A nanobody against a nucleoside 2-deoxyribosyltransferase

Our starting design is a nanobody of 120 residues that lies side-on against a nucleoside 2-deoxyribosyltransferase from Atopobiaceae, touching it with framework residues as well as with CDR2 and CDR3. Every structure and outcome here is a model prediction, and experiments might tell a different story.

The target sequence: MSETKPEDVFRGEQCFISGPVTGVENRNKPAFDAVKKWLLYEGAEVAYNPTEDINPDISWEEAMRTCIRVLAEYPFSVLVCLPGSLESSGSTLEQSIAEALDMKIVYLDQSAVDKLKAEVGV

The starting nanobody: DVQLVESGGGLVQAGGSLGLSCAASGTLNLKGLVGWYRQAPGKQREMVATSFFGGYTPYADSAKGRFTISRDNAKNTVYLQMNSLKPEDTAVYYCNYLDLDKPGDGGLYWGQGTQVTVSS

In silico complex, binder last:
């Protein structure tokens, strides 16, 4: 439970979790999983974790097509960017699309994600 | 291989204007995405504006109506015109370029940043 925010930023929101996967240990799944649990605890209506949907055996292009399809077809309101998103082509593209879709973009820092991973045991 | 160099930053009074430039050392792909991000003191870097290859230019809420992104493909240069500046616009501004013809992270390029300081 980091800070009690004056506003419920994620309550009732439809969140898409964005971040680096390629080249990260365990496909960065512990970070994605921890942030998903945290968003739901904070009251998000949906917290989409792309690492749950994407088979690790498919190509980068196929994975990217899936993420873009989901991002466009579901009425997401918030893009939640993990640390390392600024060095990820996939996340950078998702950020551009999110801006085009008038979504709010929230950037998480490494210390916040590390704390969340420890709290949920991942 | 592309290198991006920002310029045009500086100190400006609130309500003033600045034009930022981002010069690319290589040819920018017409299908690539260009963008401006900023990092205020103590905050994470965040998107300010992007320009899609079709000319669509979405902006973050904080920039709408005040900032204009543009690109000059002949000069390999991306611009950010900033008007009606506020103290909260104080940040290091970065341009980036994403070449969609390159797989993975090899198509993503960042500039070194240029400081914008808006005094009250």
């Amino acid at each position: 439970m980091s800070e009690t925010k004056p506003e419920d930023v994620f309550r009732g929101e439809q969140c898409f979790i964005s971040g680096p996967v390629t080249g990260v240990e365990n496909r960065n799944k512990p970070a994605f999983d921890a942030v998903k649990k945290w968003l739901l605890y904070e009251g998000a209506e949906v917290a989409y974790n792309p690492t749950e949907d994407i088979n690790p055996d498919i190509s980068w292009e196929e994975a990217m097509r899936t993420c873009i399809r989901v991002l466009a077809e579901y009425p997401f309101s918030v893009l939640v960017c993990l640390p390392g998103s600024l060095e990820s082509s996939g996340s950078t593209l998702e950020q551009s699309i999110a801006e085009a879709l008038d979504m709010k973009i929230v950037y998480l820092d490494q210390s916040a994600v590390d704390k969340l991973k420890a709290e949920v045991g991942v | 291989d592309v290198q991006l160099v920002e310029s045009g930053g500086g100190l400006v009074q609130a309500g003033g204007s600045l034009g930022l430039s981002c010069a690319a050392s290589g040819t920018l792909n017409l299908k690539g995405l260009v963008g401006w991000y900023r990092q205020a003191p103590g905050k994470q870097r965040e998107m300010v504006a992007t320009s899609f290859f079709g000319g669509y230019t979405p902006y973050a809420d904080s920039a709408k109506g005040r900032f204009t992104i543009s690109r000059d493909n002949a000069k390999n240069t991306v611009y950010l015109q900033m008007n009606s500046l506020k103290p909260e616009d104080t940040a290091v501004y970065y341009c980036n370029y994403l070449d969609l013809d390159k797989p993975g992270d090899g198509g993503l390029y960042w500039g070194q940043g240029t400081q914008v300081t808006v005094s009250s």

Numbering runs sequentially along each chain, without an antibody scheme. The binder's Tyr37, Arg45 and Trp110 gather around the target's Leu86, and its Met47 lies against Gln95, Ser96 and Glu99. CDR2 covers the target helix from Ser96 to Ala100, while CDR3 covers Glu87 through Leu93. Replacements are always in the binder, and each candidate is compared with the working design, the best so far.

We begin with F52I/P58A, both in CDR2. Phe52 rests on the target's Ser96, Ile97 and Ala100, and Pro58 on Glu99 and Ala100. Predicted binding strength for this candidate is far lower than for the working design. It finds no reliable placement, so we have no new contacts to inspect. Both side chains shrink over the same helix, but this pair alone cannot tell us which matters.

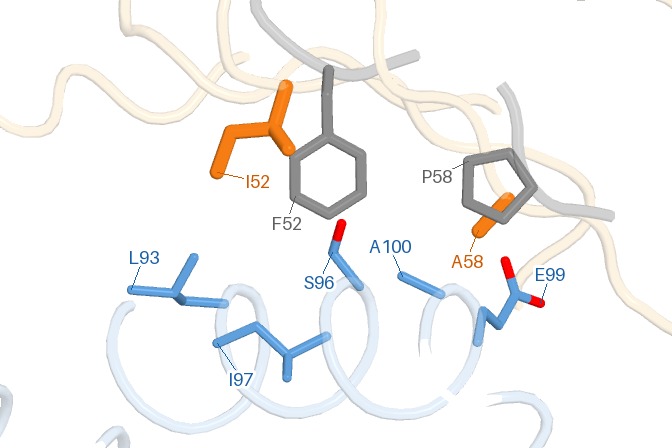
F52I/P58A near the target's Ser96, Ile97, Glu99 and Ala100, with old side chains gray, new ones orange and target residues blue. Dashes in these pictures mark polar contacts in a single prediction; some don't hold up in repeat predictions, and the text doesn't count them.

Next, F52R changes only the ring lying on Ser96, Ile97 and Ala100. Under this replacement, the interface is expected to become much weaker, and the model cannot settle on a complex. A charged guanidinium group is probably a poor partner for this largely nonpolar patch.

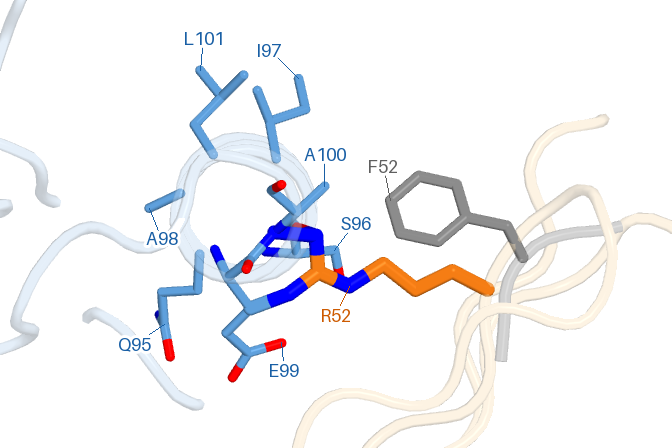
F52R beside the target's Ser96, Ile97 and Ala100.

L33V/P58A pairs a change at CDR1's Leu33, which only grazes the target's Leu93 and Ser96, with one at the proline over Glu99 and Ala100. Here predicted binding goes up, and both replacements enter the working design. Val33 and Ala58 touch the same residues as their predecessors, while the binder's Tyr56 loses a hydrogen bond to the backbone of Ala100. The contacts do not explain the gain, though we learn that alanine can serve at 58.

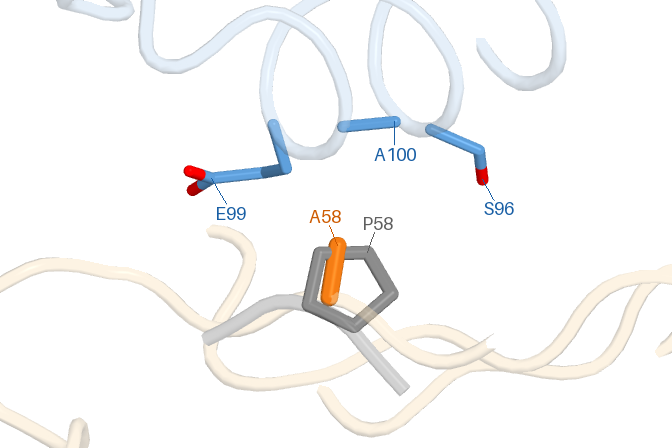
P58A against the target's Ser96, Glu99 and Ala100.

Now take F52L/L98M/L100F. Besides Phe52 on its helical patch, this involves two CDR3 leucines: Leu98 rests on the target's Ser89 and Leu93, and Leu100 brushes Leu93. Modelled binding strength falls far below the working design's, with no dependable pose. All three new residues are hydrophobic, so the trouble may be shape, but we cannot assign it to one position.

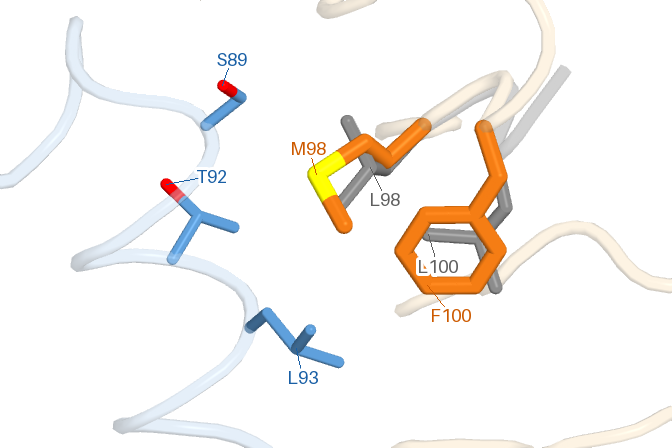
L98M and L100F near the target's Ser89, Thr92 and Leu93.

Y59A removes a CDR2 ring that makes only glancing contact with the target's Glu99. Under Y59A, the interface is predicted to become stronger, and we keep it. Ala59 still just reaches Glu99; elsewhere, the binder's Gln44 slips off Tyr107 and its Leu108 off Ser88. The ring appears dispensable, although these contacts do not show why removing it helps.

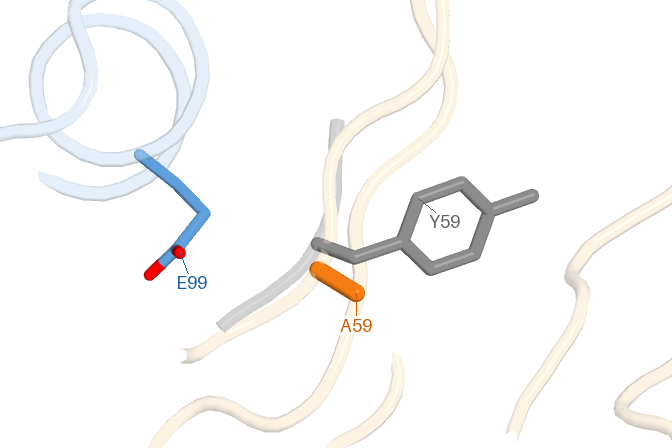
Y59A beside the target's Glu99.

In CDR3, G104I adds a branched side chain to a glycine whose backbone hydrogen-bonds to the target's Ser89. With G104I on the binder, computed binding is down, so glycine stays. Ile104 leans on the target's Trp60, but the hydrogen bond is gone, and the binder's Leu100 and Leu108 lose their packing on Leu93 and Ser89, respectively. The new hydrophobic contact seems to come at the cost of how the loop sits.

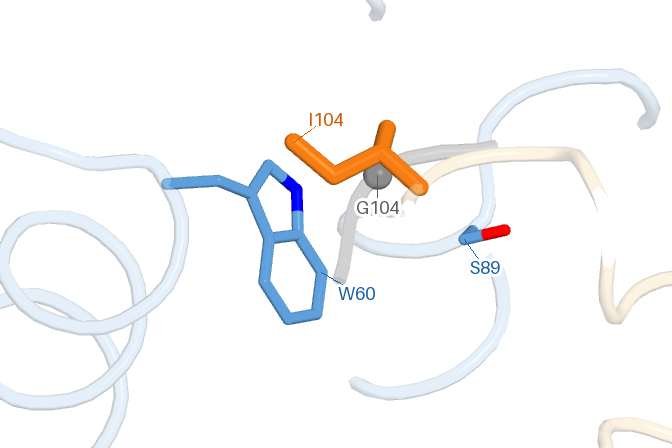
G104I with the target's Trp60 and Ser89.

F52L/A59M/L108I alters Phe52 over Ser96, Ile97 and Ala100, Ala59 at the edge of Glu99, and CDR3's Leu108, which lies on the target's Glu87, Ser89 and Thr92. This candidate's predicted binding strength is much lower than the working design's, and its placement is uncertain. Leucine at 52 has now appeared in two such candidates, which makes it a suspect, although it has had company both times.

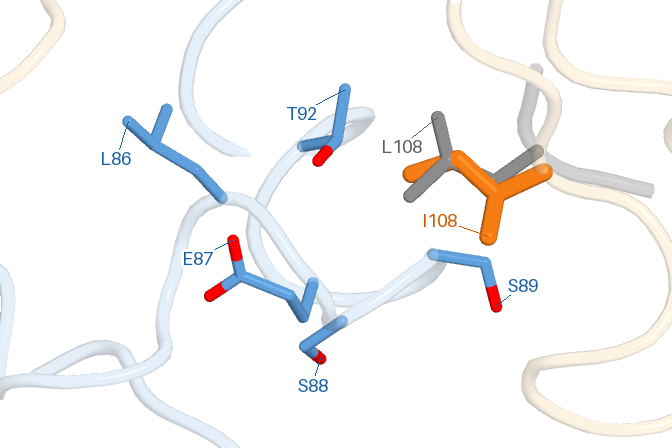
L108I near the target's Glu87, Ser89 and Thr92.

Then comes T50H/A58T/L108S. CDR2's Thr50 hydrogen-bonds to the target's Ser96 and sits against Ser96 and Glu99; Ala58 touches Glu99, and Leu108 covers Glu87, Ser89 and Thr92. Under these replacements, the modelled interface becomes far weaker, and no convincing complex emerges. Histidine may crowd the helix, or serine may leave too little side chain to pack at 108; the effects cannot be separated.

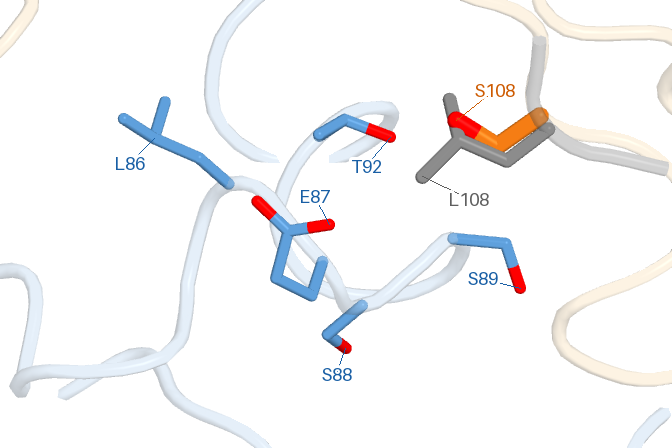
L108S, overlaid on the earlier design's pose, near the target's Glu87, Ser89 and Thr92.

T50K changes that same threonine alone, with its hydrogen bond to Ser96 and its contact with Glu99. For T50K, predicted binding is sharply down, again without a trustworthy pose. You might expect lysine to pair with the target's glutamate, but a long, charged chain probably cannot fit where threonine nestles against the helix.

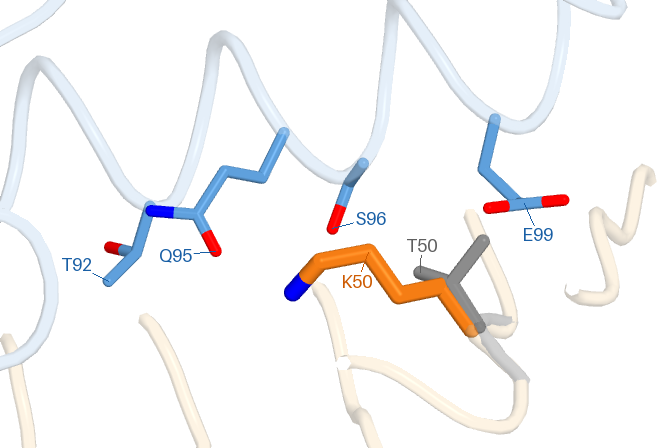
T50K, overlaid on the earlier design's pose, among the target's Thr92, Gln95, Ser96 and Glu99.

T50D/G104N replaces two hydrogen-bonding residues, Thr50 at the target's Ser96 and Gly104 at its Ser89. Binding strength is predicted to be far below that of the working design, and the model leaves the docking unresolved. Aspartate would bring negative charge close to Glu99, and asparagine could restrict the loop. Either might be responsible.

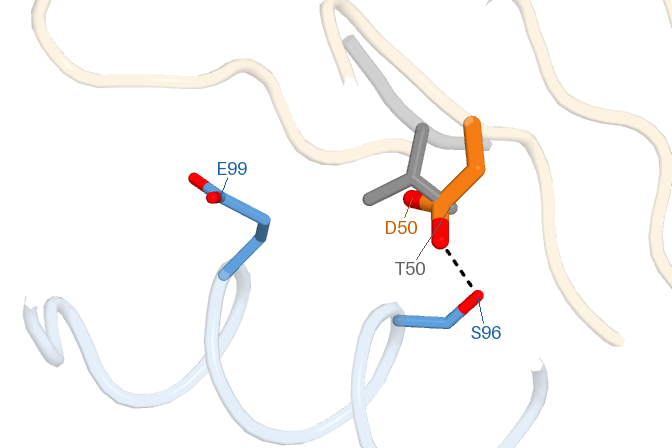
T50D beside the target's Ser96 and Glu99.

Consider G32S/D105G. Gly32 in CDR1 has no lasting contact with the target, while Asp105 in CDR3 hydrogen-bonds to both the backbone and the side chain of Ser89. Under this pair, the interface is expected to strengthen, and both are carried forward. Gly105 now bonds to Ser89 through its own backbone, and Gly104 switches its backbone hydrogen bond from Ser89 to the target's Glu61. The binder's Leu100 and Pro103 give up packing on Leu93 and Trp60, respectively. A more flexible loop with less negative charge may suit this acidic neighborhood, though Ser32 could also contribute.

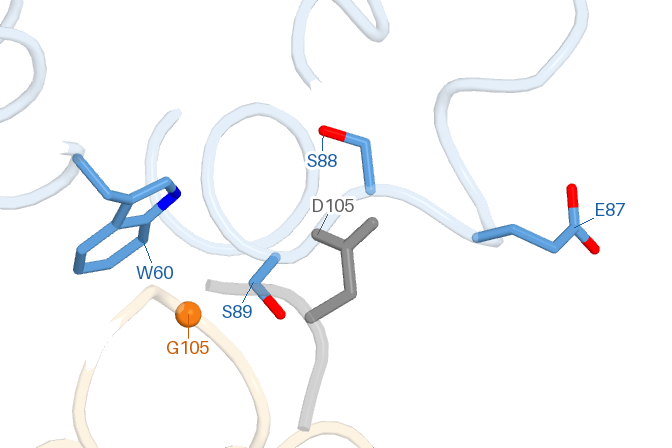
D105G near the target's Trp60, Glu87, Ser88 and Ser89.

N96D/G104A changes the binder's Asn96, which skims the target's Thr92, and Gly104, now bonded to Glu61. With these on the binder, computed binding drops steeply and no pose is well supported. Even a methyl group might disturb the turn at 104, but the new charge at 96 is an equally possible cause.

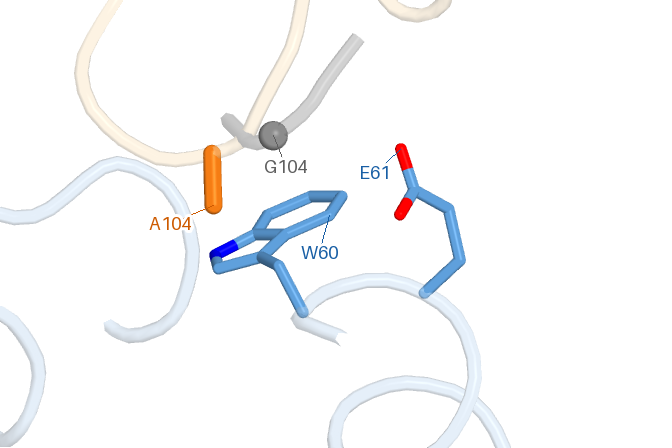
G104A, overlaid on the earlier design's pose, beside the target's Trp60 and Glu61.

F52I/Y56I/K102I introduces three isoleucines. Phe52 still covers the target's Ser96, Ile97 and Ala100. Tyr56 rests on Ala100 and, in the current working design, again hydrogen-bonds to its backbone, while CDR3's Lys102 has no regular partner on the target. Predicted binding strength is higher than for the working design, and we adopt all three. Ile52 packs only on Ser96, Ile56 just brushes Ala100, and Ile102 stays clear of the target, so the contacts offer no explanation. Notice that F52I was also in our first candidate. An aromatic ring at 52 is evidently not required, and the effect of isoleucine probably depends on the residues around it.

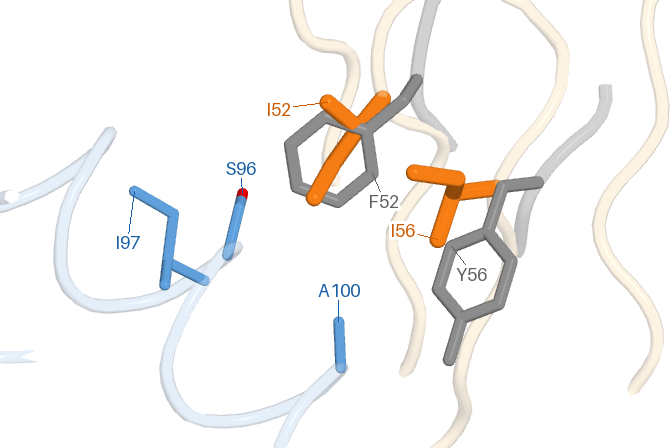
F52I and Y56I over the target's Ser96, Ile97 and Ala100.

N29S/L30D changes two CDR1 residues, neither in steady contact with the target. Under N29S/L30D, the predicted interface is neither appreciably stronger nor weaker, and the working design stands. The new residues also stay off the target, which may be why they matter little, even though the binder's Leu100 picks up packing on Trp60 and Leu93.

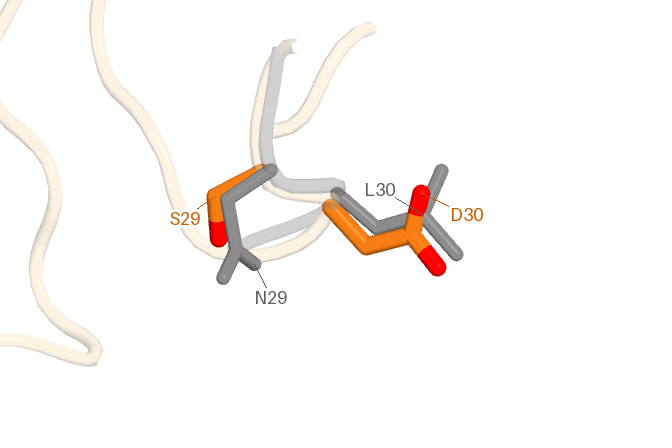
N29S and L30D, with no target residue close enough to be drawn.

Back in CDR3, L100R/G105Q replaces Leu100, lightly touching the target's Trp60 and Leu93, and Gly105, with its backbone bond to Ser89. Modelled binding is far down, and the nanobody cannot be placed with confidence. Arginine would put charge beside hydrophobic residues, and glutamine might hinder the loop's close approach, but neither is tested alone.

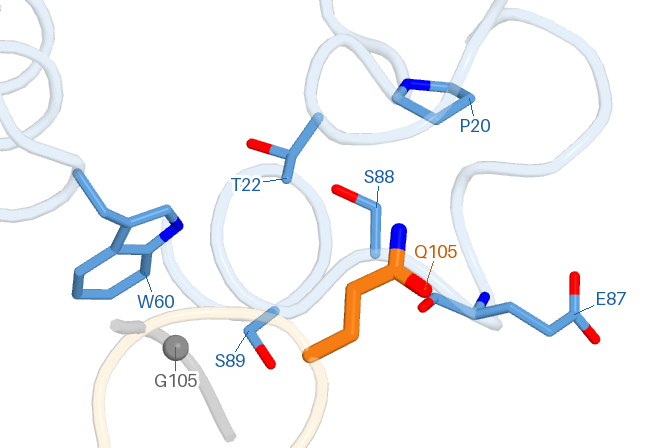
G105Q, overlaid on the earlier design's pose, near the target's Trp60, Glu87, Ser88 and Ser89.

T50V keeps the shape of Thr50 while swapping the hydroxyl that bonds to the target's Ser96 for a methyl group. Binding strength for this candidate is predicted to be lower than for the working design, so we retain threonine. Val50 still packs on Ser96 and Glu99, but the hydrogen bond disappears, as does the one from the binder's Tyr37 to Gln95. Since valine keeps a pose where lysine did not, compact size seems to allow docking, with the hydroxyl adding to it.

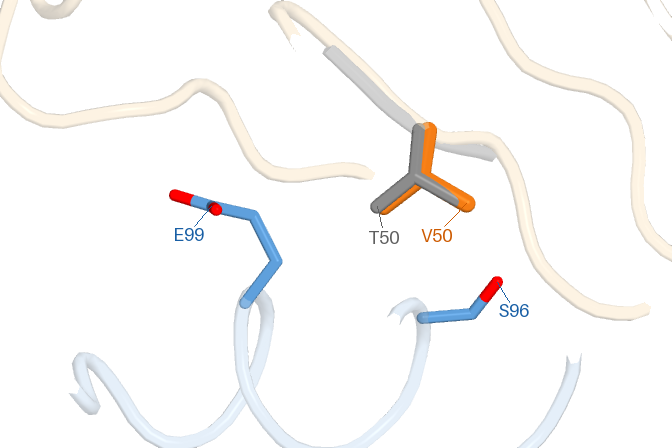
T50V against the target's Ser96 and Glu99.

V33Y puts a ring in place of the valine that lightly touches the target's Leu93 and Ser96. Under V33Y, the interface is expected to become much weaker, with no credible pose. Leucine and valine both fit here, so tyrosine may simply be too bulky. A light contact need not mean spare room.

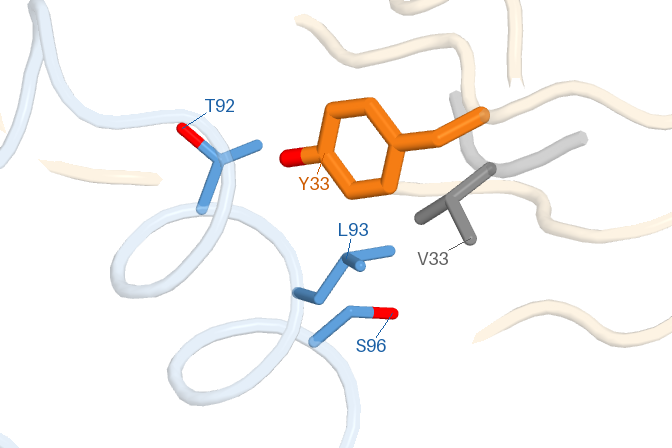
V33Y near the target's Thr92, Leu93 and Ser96.

The best design overall is therefore the working design that carries G32S/L33V/F52I/Y56I/P58A/Y59A/K102I/D105G. It is predicted to bind far better than the start, and its interface is modelled with confidence.

Its sequence: DVQLVESGGGLVQAGGSLGLSCAASGTLNLKSVVGWYRQAPGKQREMVATSIFGGITAAADSAKGRFTISRDNAKNTVYLQMNSLKPEDTAVYYCNYLDLDIPGGGGLYWGQGTQVTVSS

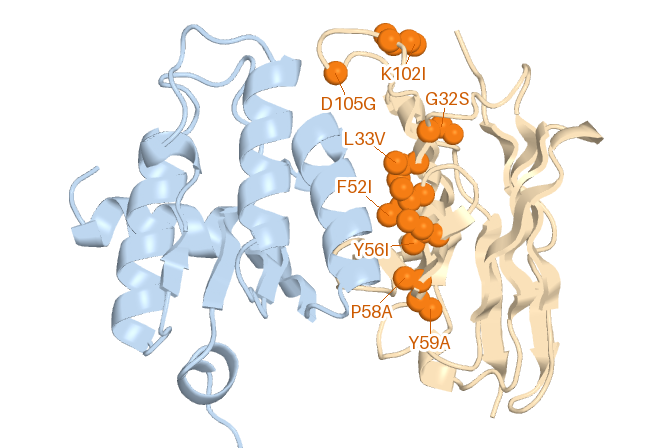
The whole final complex, with the target pale blue, the binder pale orange and the side chains that differ from the start as orange spheres.

So what does this target want? The predictions favor designs built on a framework contact that persists throughout, though no candidate tests it directly. The binder's Tyr37, Arg45 and Trp110 surround the target's Leu86, Met47 lies along the helix, Ala60 bonds through its backbone to Glu99, and Lys64 forms a salt bridge with Asp102.

Against the helix, they favor a small hydroxyl-bearing residue, threonine, at binder position 50 to meet Ser96, a hydrophobic residue at 52, and modest aliphatic side chains at 33, 58 and 59. Isoleucine at 52 is supported only in the later design, alongside isoleucines at 56 and 102. In CDR3, the favored design keeps Leu98 on the target's Ser89 and Leu93, and Leu108 on Glu87 and Thr92, with glycines at 104 and 105 offering their backbones to Glu61 and Ser89.

The predictions argue against lysine or loss of the hydroxyl at 50, arginine at 52, tyrosine at 33 and a bulky side chain at 104. Overall, they favor compact side chains and a close backbone approach over added bulk or charge against the helix.